# Mutations of a minibinder against a Nocardia Asp23/Gls24 family protein

Target, an Asp23/Gls24 family envelope stress response protein from Nocardia (possibly a single domain of it): MSAPAEAGGSAPVPSSSSILSADEFRGRTTVSERAVRRLAARAACEVDGVAASPEVSARVVGDTAVLRARVPIVYPMPVAAVTDACRDHLMRRTHELSGLVVPRVDIDVSELVNPVEAARSVR

Starting minibinder, 73 residues: MHFEEYIENGKQVWEYKTPKGNTIKIIKDGEDYEVRQYAKDGSLYLVILIEPYNAEKRIKRAVKFALYIEGDD

In silico complex, binder last:
């Protein structure tokens, strides 16, 4: 029932006013944007084809996080495939560890990095 | 991993100092829990507030989060 307690008397405690969606799931987890940024940056580094030092920003509103990542990609890996994998991984890992829903991840390719393929060229 | 247990200001606290020098605290405040992580210099950079529903699972998730992001110095 959507009967918000706007007239909760003189005790507008956080539990009364911040529970405007009182029928909502009671598993709220509050996480700072800085923490989410660090989580997502670490997760981006786990993606095959992402070069070092991706930069991530996050905006957390309620139970959601919107991410923007500037991702260097190892050339000549297929850029679309890497960005798709990165997007999926960021959404999944962020949700797994923070509980936040990540409805959008914007990925900008910051550069294409042509390192010697030492890991694949053992010559 | 072993958390040191103690009472502080009437609240149960579990504290773990990570090998990288960060500190993870779990604080029970009434029915709620709070998971905090402090950097080596004492600055607080992770706070996760956890309502009592399914708290054990959510606390474990928050600790994994804290360990996952500790990689700076």
């Amino acid at each position: 029932m959507s009967a918000p307690a706007e007239a909760g008397g003189s005790a507008p405690v956080p539990s009364s006013s911040s529970i405007l969606s009182a029928d909502e799931f009671r598993g709220r987890t509050t996480v700072s944007e800085r923490a989410v940024r660090r989580l997502a940056a670490r997760a981006a580094c786990e993606v095959d084809g992402v070069a070092a030092s991706p930069e991530v920003s996050a905006r957390v509103v309620g139970d959601t996080a919107v991410l923007r990542a500037r991702v260097p990609i190892v050339y000549p890996m297929p850029v679309a495939a890497v960005t798709d994998a990165c997007r999926d991984h960021l959404m999944r890992r962020t949700h797994e560890l923070s509980g936040l829903v990540v409805p959008r991840v914007d990925i900008d390719v910051s550069e294409l990095v042509n390192p010697v393929e030492a890991a694949r060229s053992v010559r | 991993m072993h958390f040191e247990e103690y009472i502080e200001n009437g609240k149960q606290v579990w504290e773990y100092k990570t090998p990288k020098g960060n500190t993870i605290k779990i604080i029970k405040d009434g029915e709620d829990y709070e998971v905090r992580q402090y950097a080596k210099d004492g600055s607080l950079y992770l706070v996760i507030l956890i309502e009592p529903y399914n708290a054990e699972k959510r606390i474990k998730r928050a600790v994994k989060f804290a360990l996952y992001i500790e990689g700076d110095d």

The target site combines an extended loop, running from Arg26 to Val31, with a helical surface that carries Ala35, Leu39 and Leu97 alongside Arg34, Arg38 and Arg42. The binder lays its fifth strand along the loop and its helix against the helical surface. All structures and binding effects described here come from computation, and none has been measured. Each mutant is compared with the template, meaning the best design up to that point.

## The binder's strand, loop and helix

The mutant carrying L46K and Y68F scores far below the template, here the starting design. Binder Leu46 only grazes target Ala35, whereas binder Tyr68 lies against Leu39, Arg42, Ala43, Glu46, Arg93 and Leu97, with hydrogen bonds that include the Ala43 backbone and Glu46. The mutant has no reliable placement on the target. Losing the tyrosine hydroxyl and bringing a lysine near the target's arginines are both plausible causes.

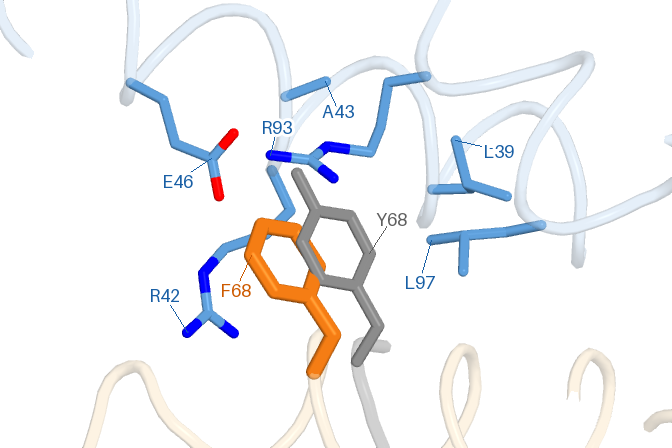
Y68F, overlaid on the earlier pose, with target Leu39, Arg42, Ala43, Glu46, Arg93 and Leu97; close-ups show old side chains in gray, new ones in orange and target residues in blue. These views use one predicted model apiece and draw its polar contacts as dashes; the text follows the consensus of the predictions, so the two can differ.

With L49W and D72A, predicted binding is reduced. Binder Leu49, in the fifth strand, pairs with target Thr30 through a backbone hydrogen bond and also rests against it. Tryptophan keeps the bond but loses the packing, and binder Arg58 loses its hydrogen bond to the target Gly27 backbone. Near the binder's C terminus, Ala72 brushes target Arg38 and Arg42, where Asp72 had no stable contact. The effects of the two mutations cannot be separated.

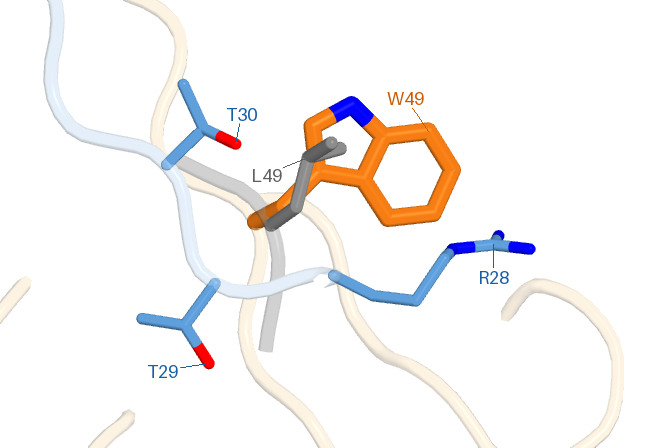
L49W beside target Arg28, Thr29 and Thr30.

R61H with F65Y makes a mutant that is far less likely to bind, by the model. In the binder helix, Arg61 lies along target Glu96, Leu97 and Ser98, and Phe65 sits among Val31, Ala35, Leu39, Leu97 and Ser98. The mutant yields no dependable complex. A hydroxyl may be hard to accommodate in this largely nonpolar pocket, although the shorter histidine could also be responsible.

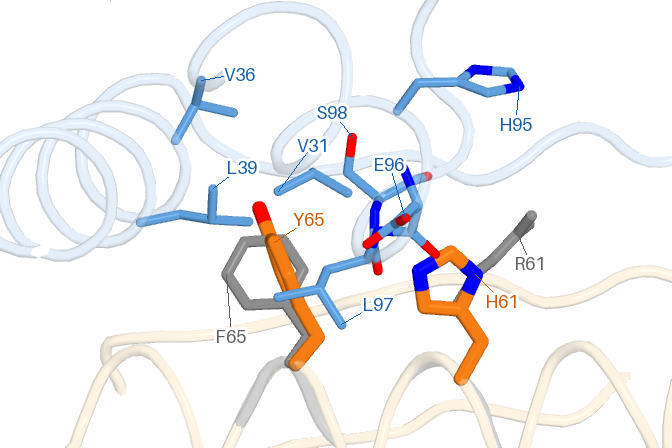
F65Y and R61H, overlaid on the earlier pose, with target Val31, Val36, Leu39, His95, Glu96, Leu97 and Ser98.

E51L greatly reduces predicted binding. Binder Glu51, in the loop after the fifth strand, lies against target Arg26 and Arg28, and with leucine there the model cannot settle on a binding mode. An acidic side chain probably suits this positively charged stretch better than a nonpolar one.

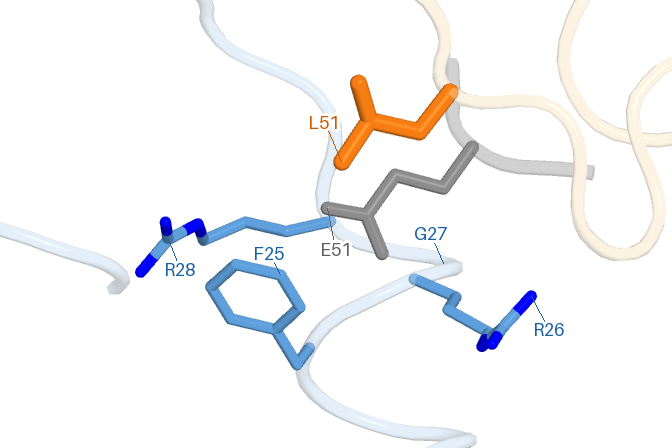
E51L near target Phe25, Arg26, Gly27 and Arg28.

## The surface around Arg38 and the binder's periphery

Y45E improves predicted binding. Binder Tyr45, in the fifth strand, simply leans on target Arg38. Glutamate forms salt bridges with Arg34 and Arg38 and adds a hydrogen bond to Arg34 involving the backbone. Charge pairing appears to be worth more here than aromatic packing, and this mutant becomes the template.

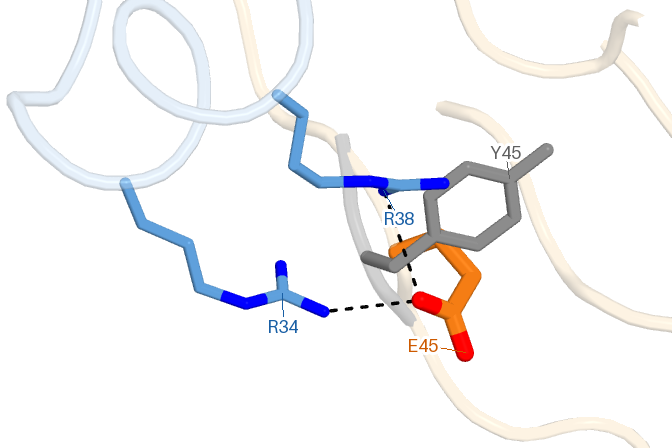
Y45E with target Arg34 and Arg38, the old binder overlaid on the new pose.

E5K leaves predicted binding essentially unchanged. Neither glutamate nor lysine at this position in the binder's first strand holds a lasting contact with the target, which may explain why the charge reversal matters little even though the pose moves. The template keeps Glu5.

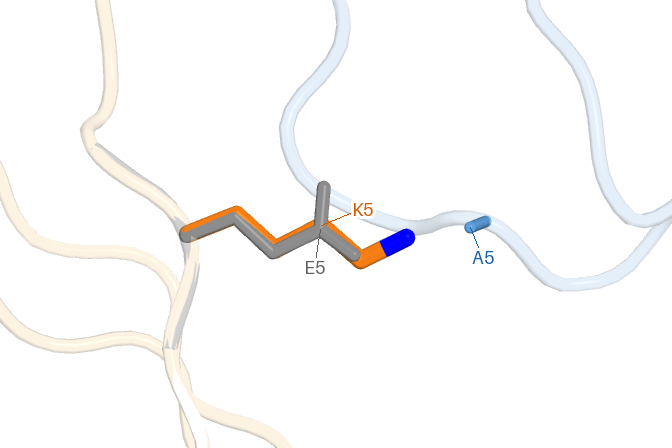
E5K and target Ala5, the old binder overlaid on the new pose.

The mutant with I69V and D73N scores above the template. At the end of the binder helix, Val69 touches target Arg38 and Leu39 as isoleucine did, while the terminal residue 73 stays out of steady contact. The binder shifts, and its Glu45 loses the salt bridge to Arg38. The contacts do not account for the gain, and neither mutation can be credited alone. Both are carried forward.

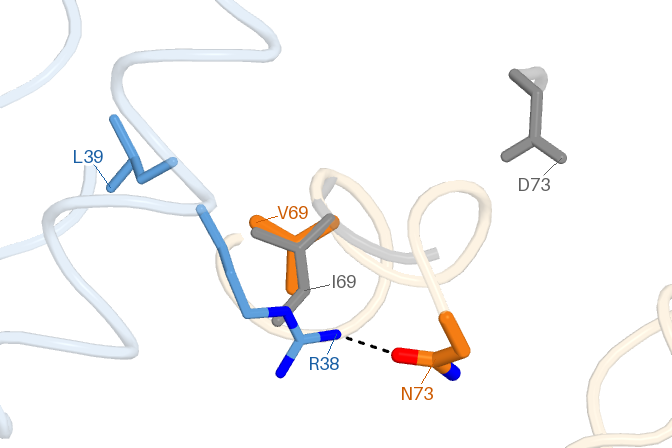
I69V and D73N with target Arg38 and Leu39, the old binder overlaid on the new pose.

Adding I26R and E56P gives a design that is more likely to bind, by the model. Binder positions 26, in the third strand, and 56, in the helix, have no persistent target contact before or after. The pose moves again, so an indirect effect on the binder's shape or placement is possible. Both mutations join the template.

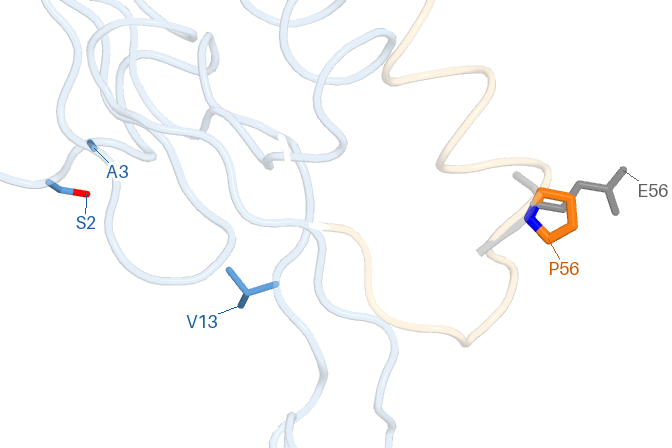
E56P with target Ser2, Ala3 and Val13.

## The fifth strand and the Phe65 pocket

Predicted binding falls sharply with L46Y and L49T. Binder Tyr46 contacts target Ala35, as Leu46 does in the current template, and Thr49 retains the backbone pairing with target Thr30 but no longer packs against it. Binder Glu45 trades a backbone hydrogen bond to Arg38 for a salt bridge. This mutant alone does not show which mutation costs more.

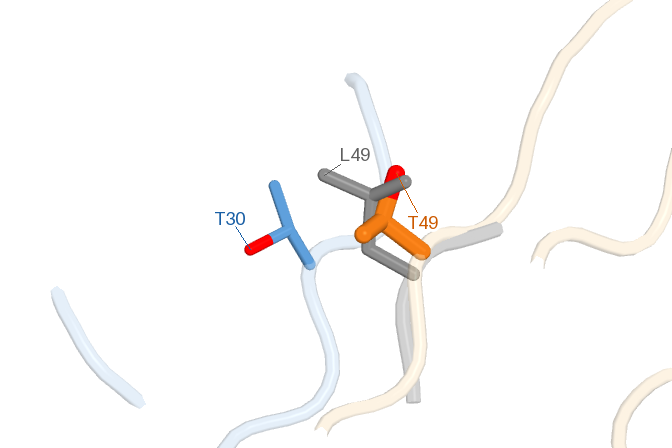
L49T beside target Thr30.

M1P together with F65L scores far below the template. The binder's first residue makes no steady contact in either form. Leu65 still reaches target Leu39 and Leu97, but gives up the contacts that phenylalanine makes with Val31, Ala35 and Ser98, making an underfilled pocket the likelier explanation.

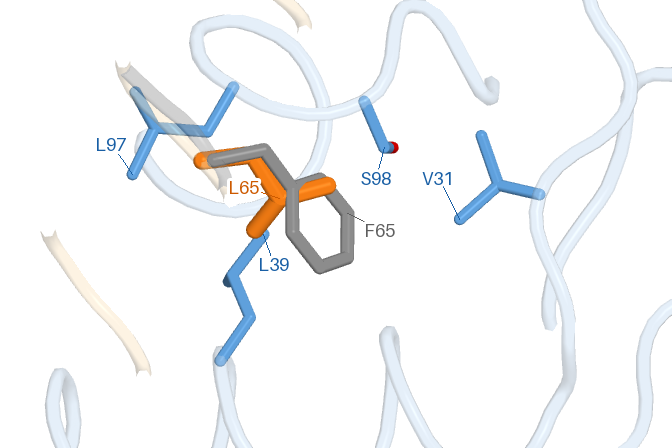
F65L with target Val31, Leu39, Leu97 and Ser98, the old binder overlaid on the new pose.

L49T on its own reduces predicted binding. Binder Thr49 keeps the backbone pairing and even adds a hydrogen bond to target Thr30, but leucine's packing is gone. Tryptophan lost the same packing, which suggests that the fit of leucine matters more than either added bulk or an added polar bond.

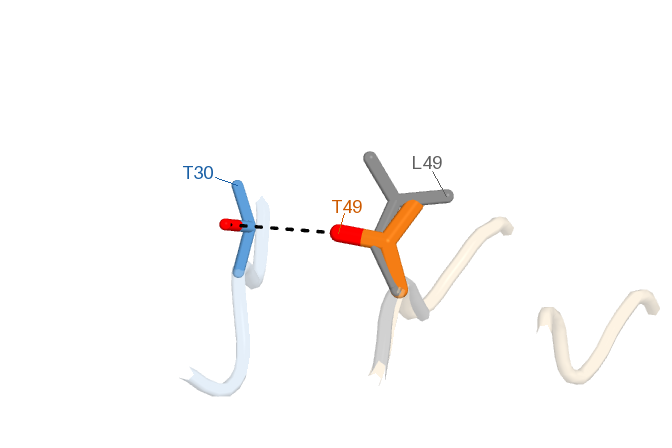
L49T and its target neighbor Thr30.

The combination of M1P and L46Y is much less likely to bind, by the model. Binder Met1 has no stable target contact and Leu46 rests on target Ala35; the mutant gives no trustworthy pose from which to read new contacts. L46Y, shared with an earlier low-scoring mutant and located at the interface, is the stronger suspect.

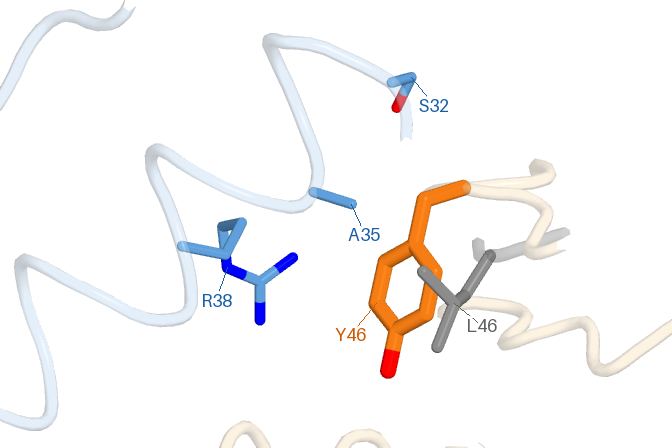
L46Y near target Ser32, Ala35 and Arg38.

F65L alone strongly reduces predicted binding. Binder Leu65 again touches only target Leu39 and Leu97. New salt bridges, from binder Glu31 to target Arg26 and from binder Glu45 to target Arg38, do not compensate. The mutation is therefore sufficient for a large loss, probably because leucine cannot span the pocket as the phenyl ring does.

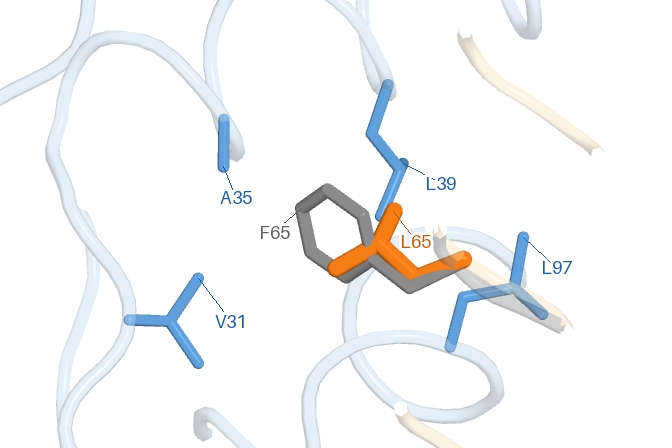
F65L with target Val31, Ala35, Leu39 and Leu97, the old binder overlaid on the new pose.

Pairing L49T with F65L gives a mutant that scores far below the template. Binder Thr49 again exchanges packing on target Thr30 for a hydrogen bond, Leu65 covers less of its pocket, and Arg61 loses contact with target Glu96. Target Arg38 gains a hydrogen bond from binder Gln37 and a salt bridge from Glu45, but these polar contacts appear unable to replace the lost packing.

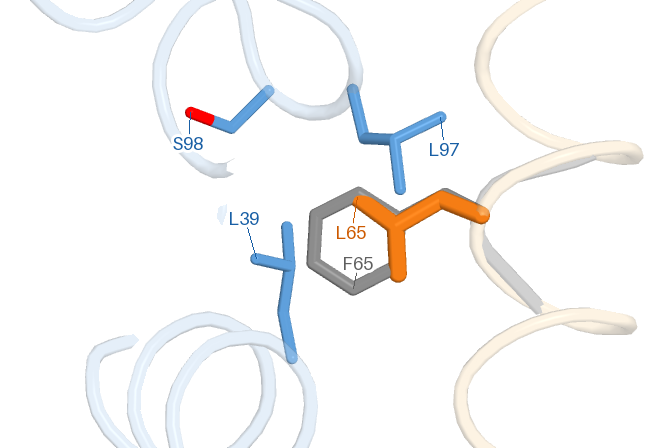
F65L beside target Leu39, Leu97 and Ser98, the old binder overlaid on the new pose.

## The Gly27 loop and the Arg34 helix

With E51D and V69M, predicted binding is reduced. Binder Asp51 preserves the contacts that Glu51 makes in this template, lying on target Gly27 and Arg28 and hydrogen bonding to the Arg28 backbone, which binder Arg58 now also reaches. Met69 still touches target Arg38 and Leu39 but lacks the backbone hydrogen bond that Val69 makes to Arg38. That loss may contribute, although neither mutation is tested alone.

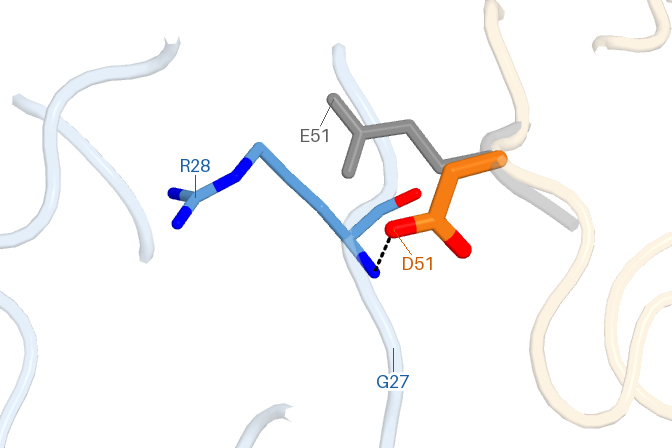
E51D with target Gly27 and Arg28, the old binder overlaid on the new pose.

The mutant bearing E5Q and L46Y is far less likely to bind, by the model. Binder position 5 remains without a steady contact, while Tyr46 extends from target Ala35 onto Arg34 and Arg38, and the pose shifts. Binder Ile50 gains a backbone bond with target Thr30, and Leu49 gains contacts with Thr29 and Val31. However, binder Glu45 loses its salt bridge to Arg34 and its backbone bond to Arg38, and Ile48 leaves Val31.

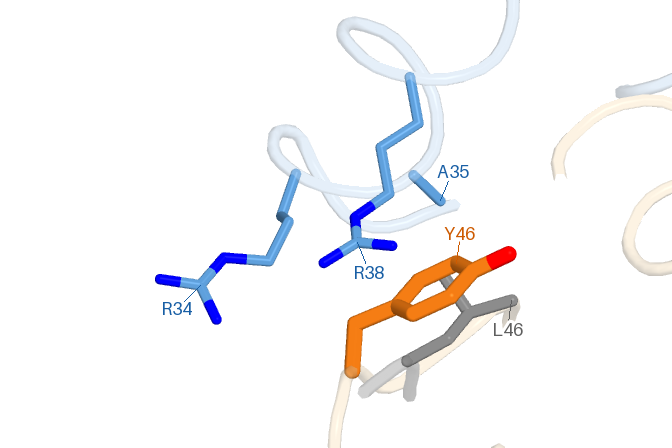
L46Y with target Arg34, Ala35 and Arg38, the old binder overlaid on the new pose.

L46Y by itself greatly reduces predicted binding. The tyrosine again spreads over target Arg34, Ala35 and Arg38, the binder moves, and the same Glu45 and Ile48 contacts disappear despite the new Ile50 backbone bond. Every mutant containing Tyr46 scores far below the template, though their poses differ, suggesting that the ring is too large for the space beside Ala35.

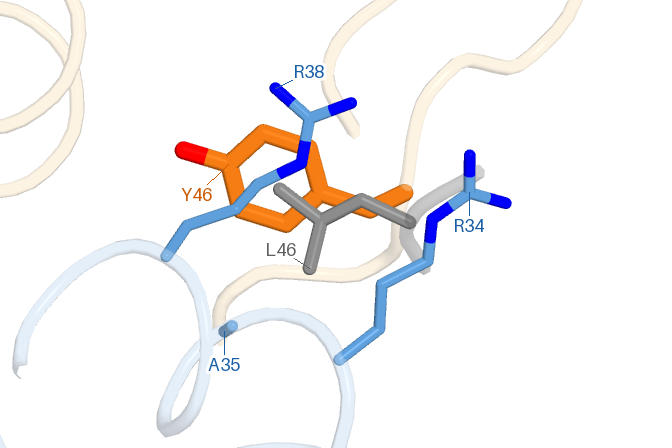
L46Y against target Arg34, Ala35 and Arg38.

## The final interface

The best design carries I26R, Y45E, E56P, I69V and D73N. It scores far above the starting design, and its interface is predicted with confidence.

Final sequence: MHFEEYIENGKQVWEYKTPKGNTIKRIKDGEDYEVRQYAKDGSLELVILIEPYNAPKRIKRAVKFALYVEGDN

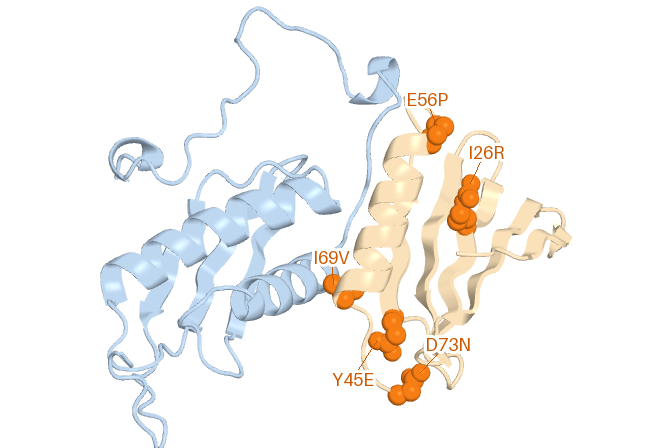
The whole final complex, with the target in pale blue, the binder in pale orange and side chains that differ from the start as orange spheres.

On the binder helix, the predictions favor phenylalanine at position 65, filling the pocket formed by target Val31, Ala35, Leu39, Leu97 and Ser98. Around it, Arg61 lies along target Glu96 to Ser98, Tyr68 hydrogen bonds to Ala43 and Glu46, and a compact Val69 meets Arg38 and Leu39. These three neighbors were changed only in pairs with other mutations, so their individual requirements are less certain.

On the fifth strand, the predictions favor glutamate at 45 facing target Arg34 and Arg38, leucine at 46 against Ala35, and leucine at 49, which supplies both backbone pairing and packing at Thr30. Binder Ile48 rests on target Val31. Further along, the acidic Glu51 is favored beside target Arg28, while binder Tyr53 and Arg58 contact the loop around Gly27.

The clearest changes to avoid, by the model, are leucine at 65 or 51, tyrosine at 46 and threonine at 49. Overall, the predictions favor acidic side chains near the target's arginines and closely fitted nonpolar ones in between, and extra polar contacts do not make up for losing that fit.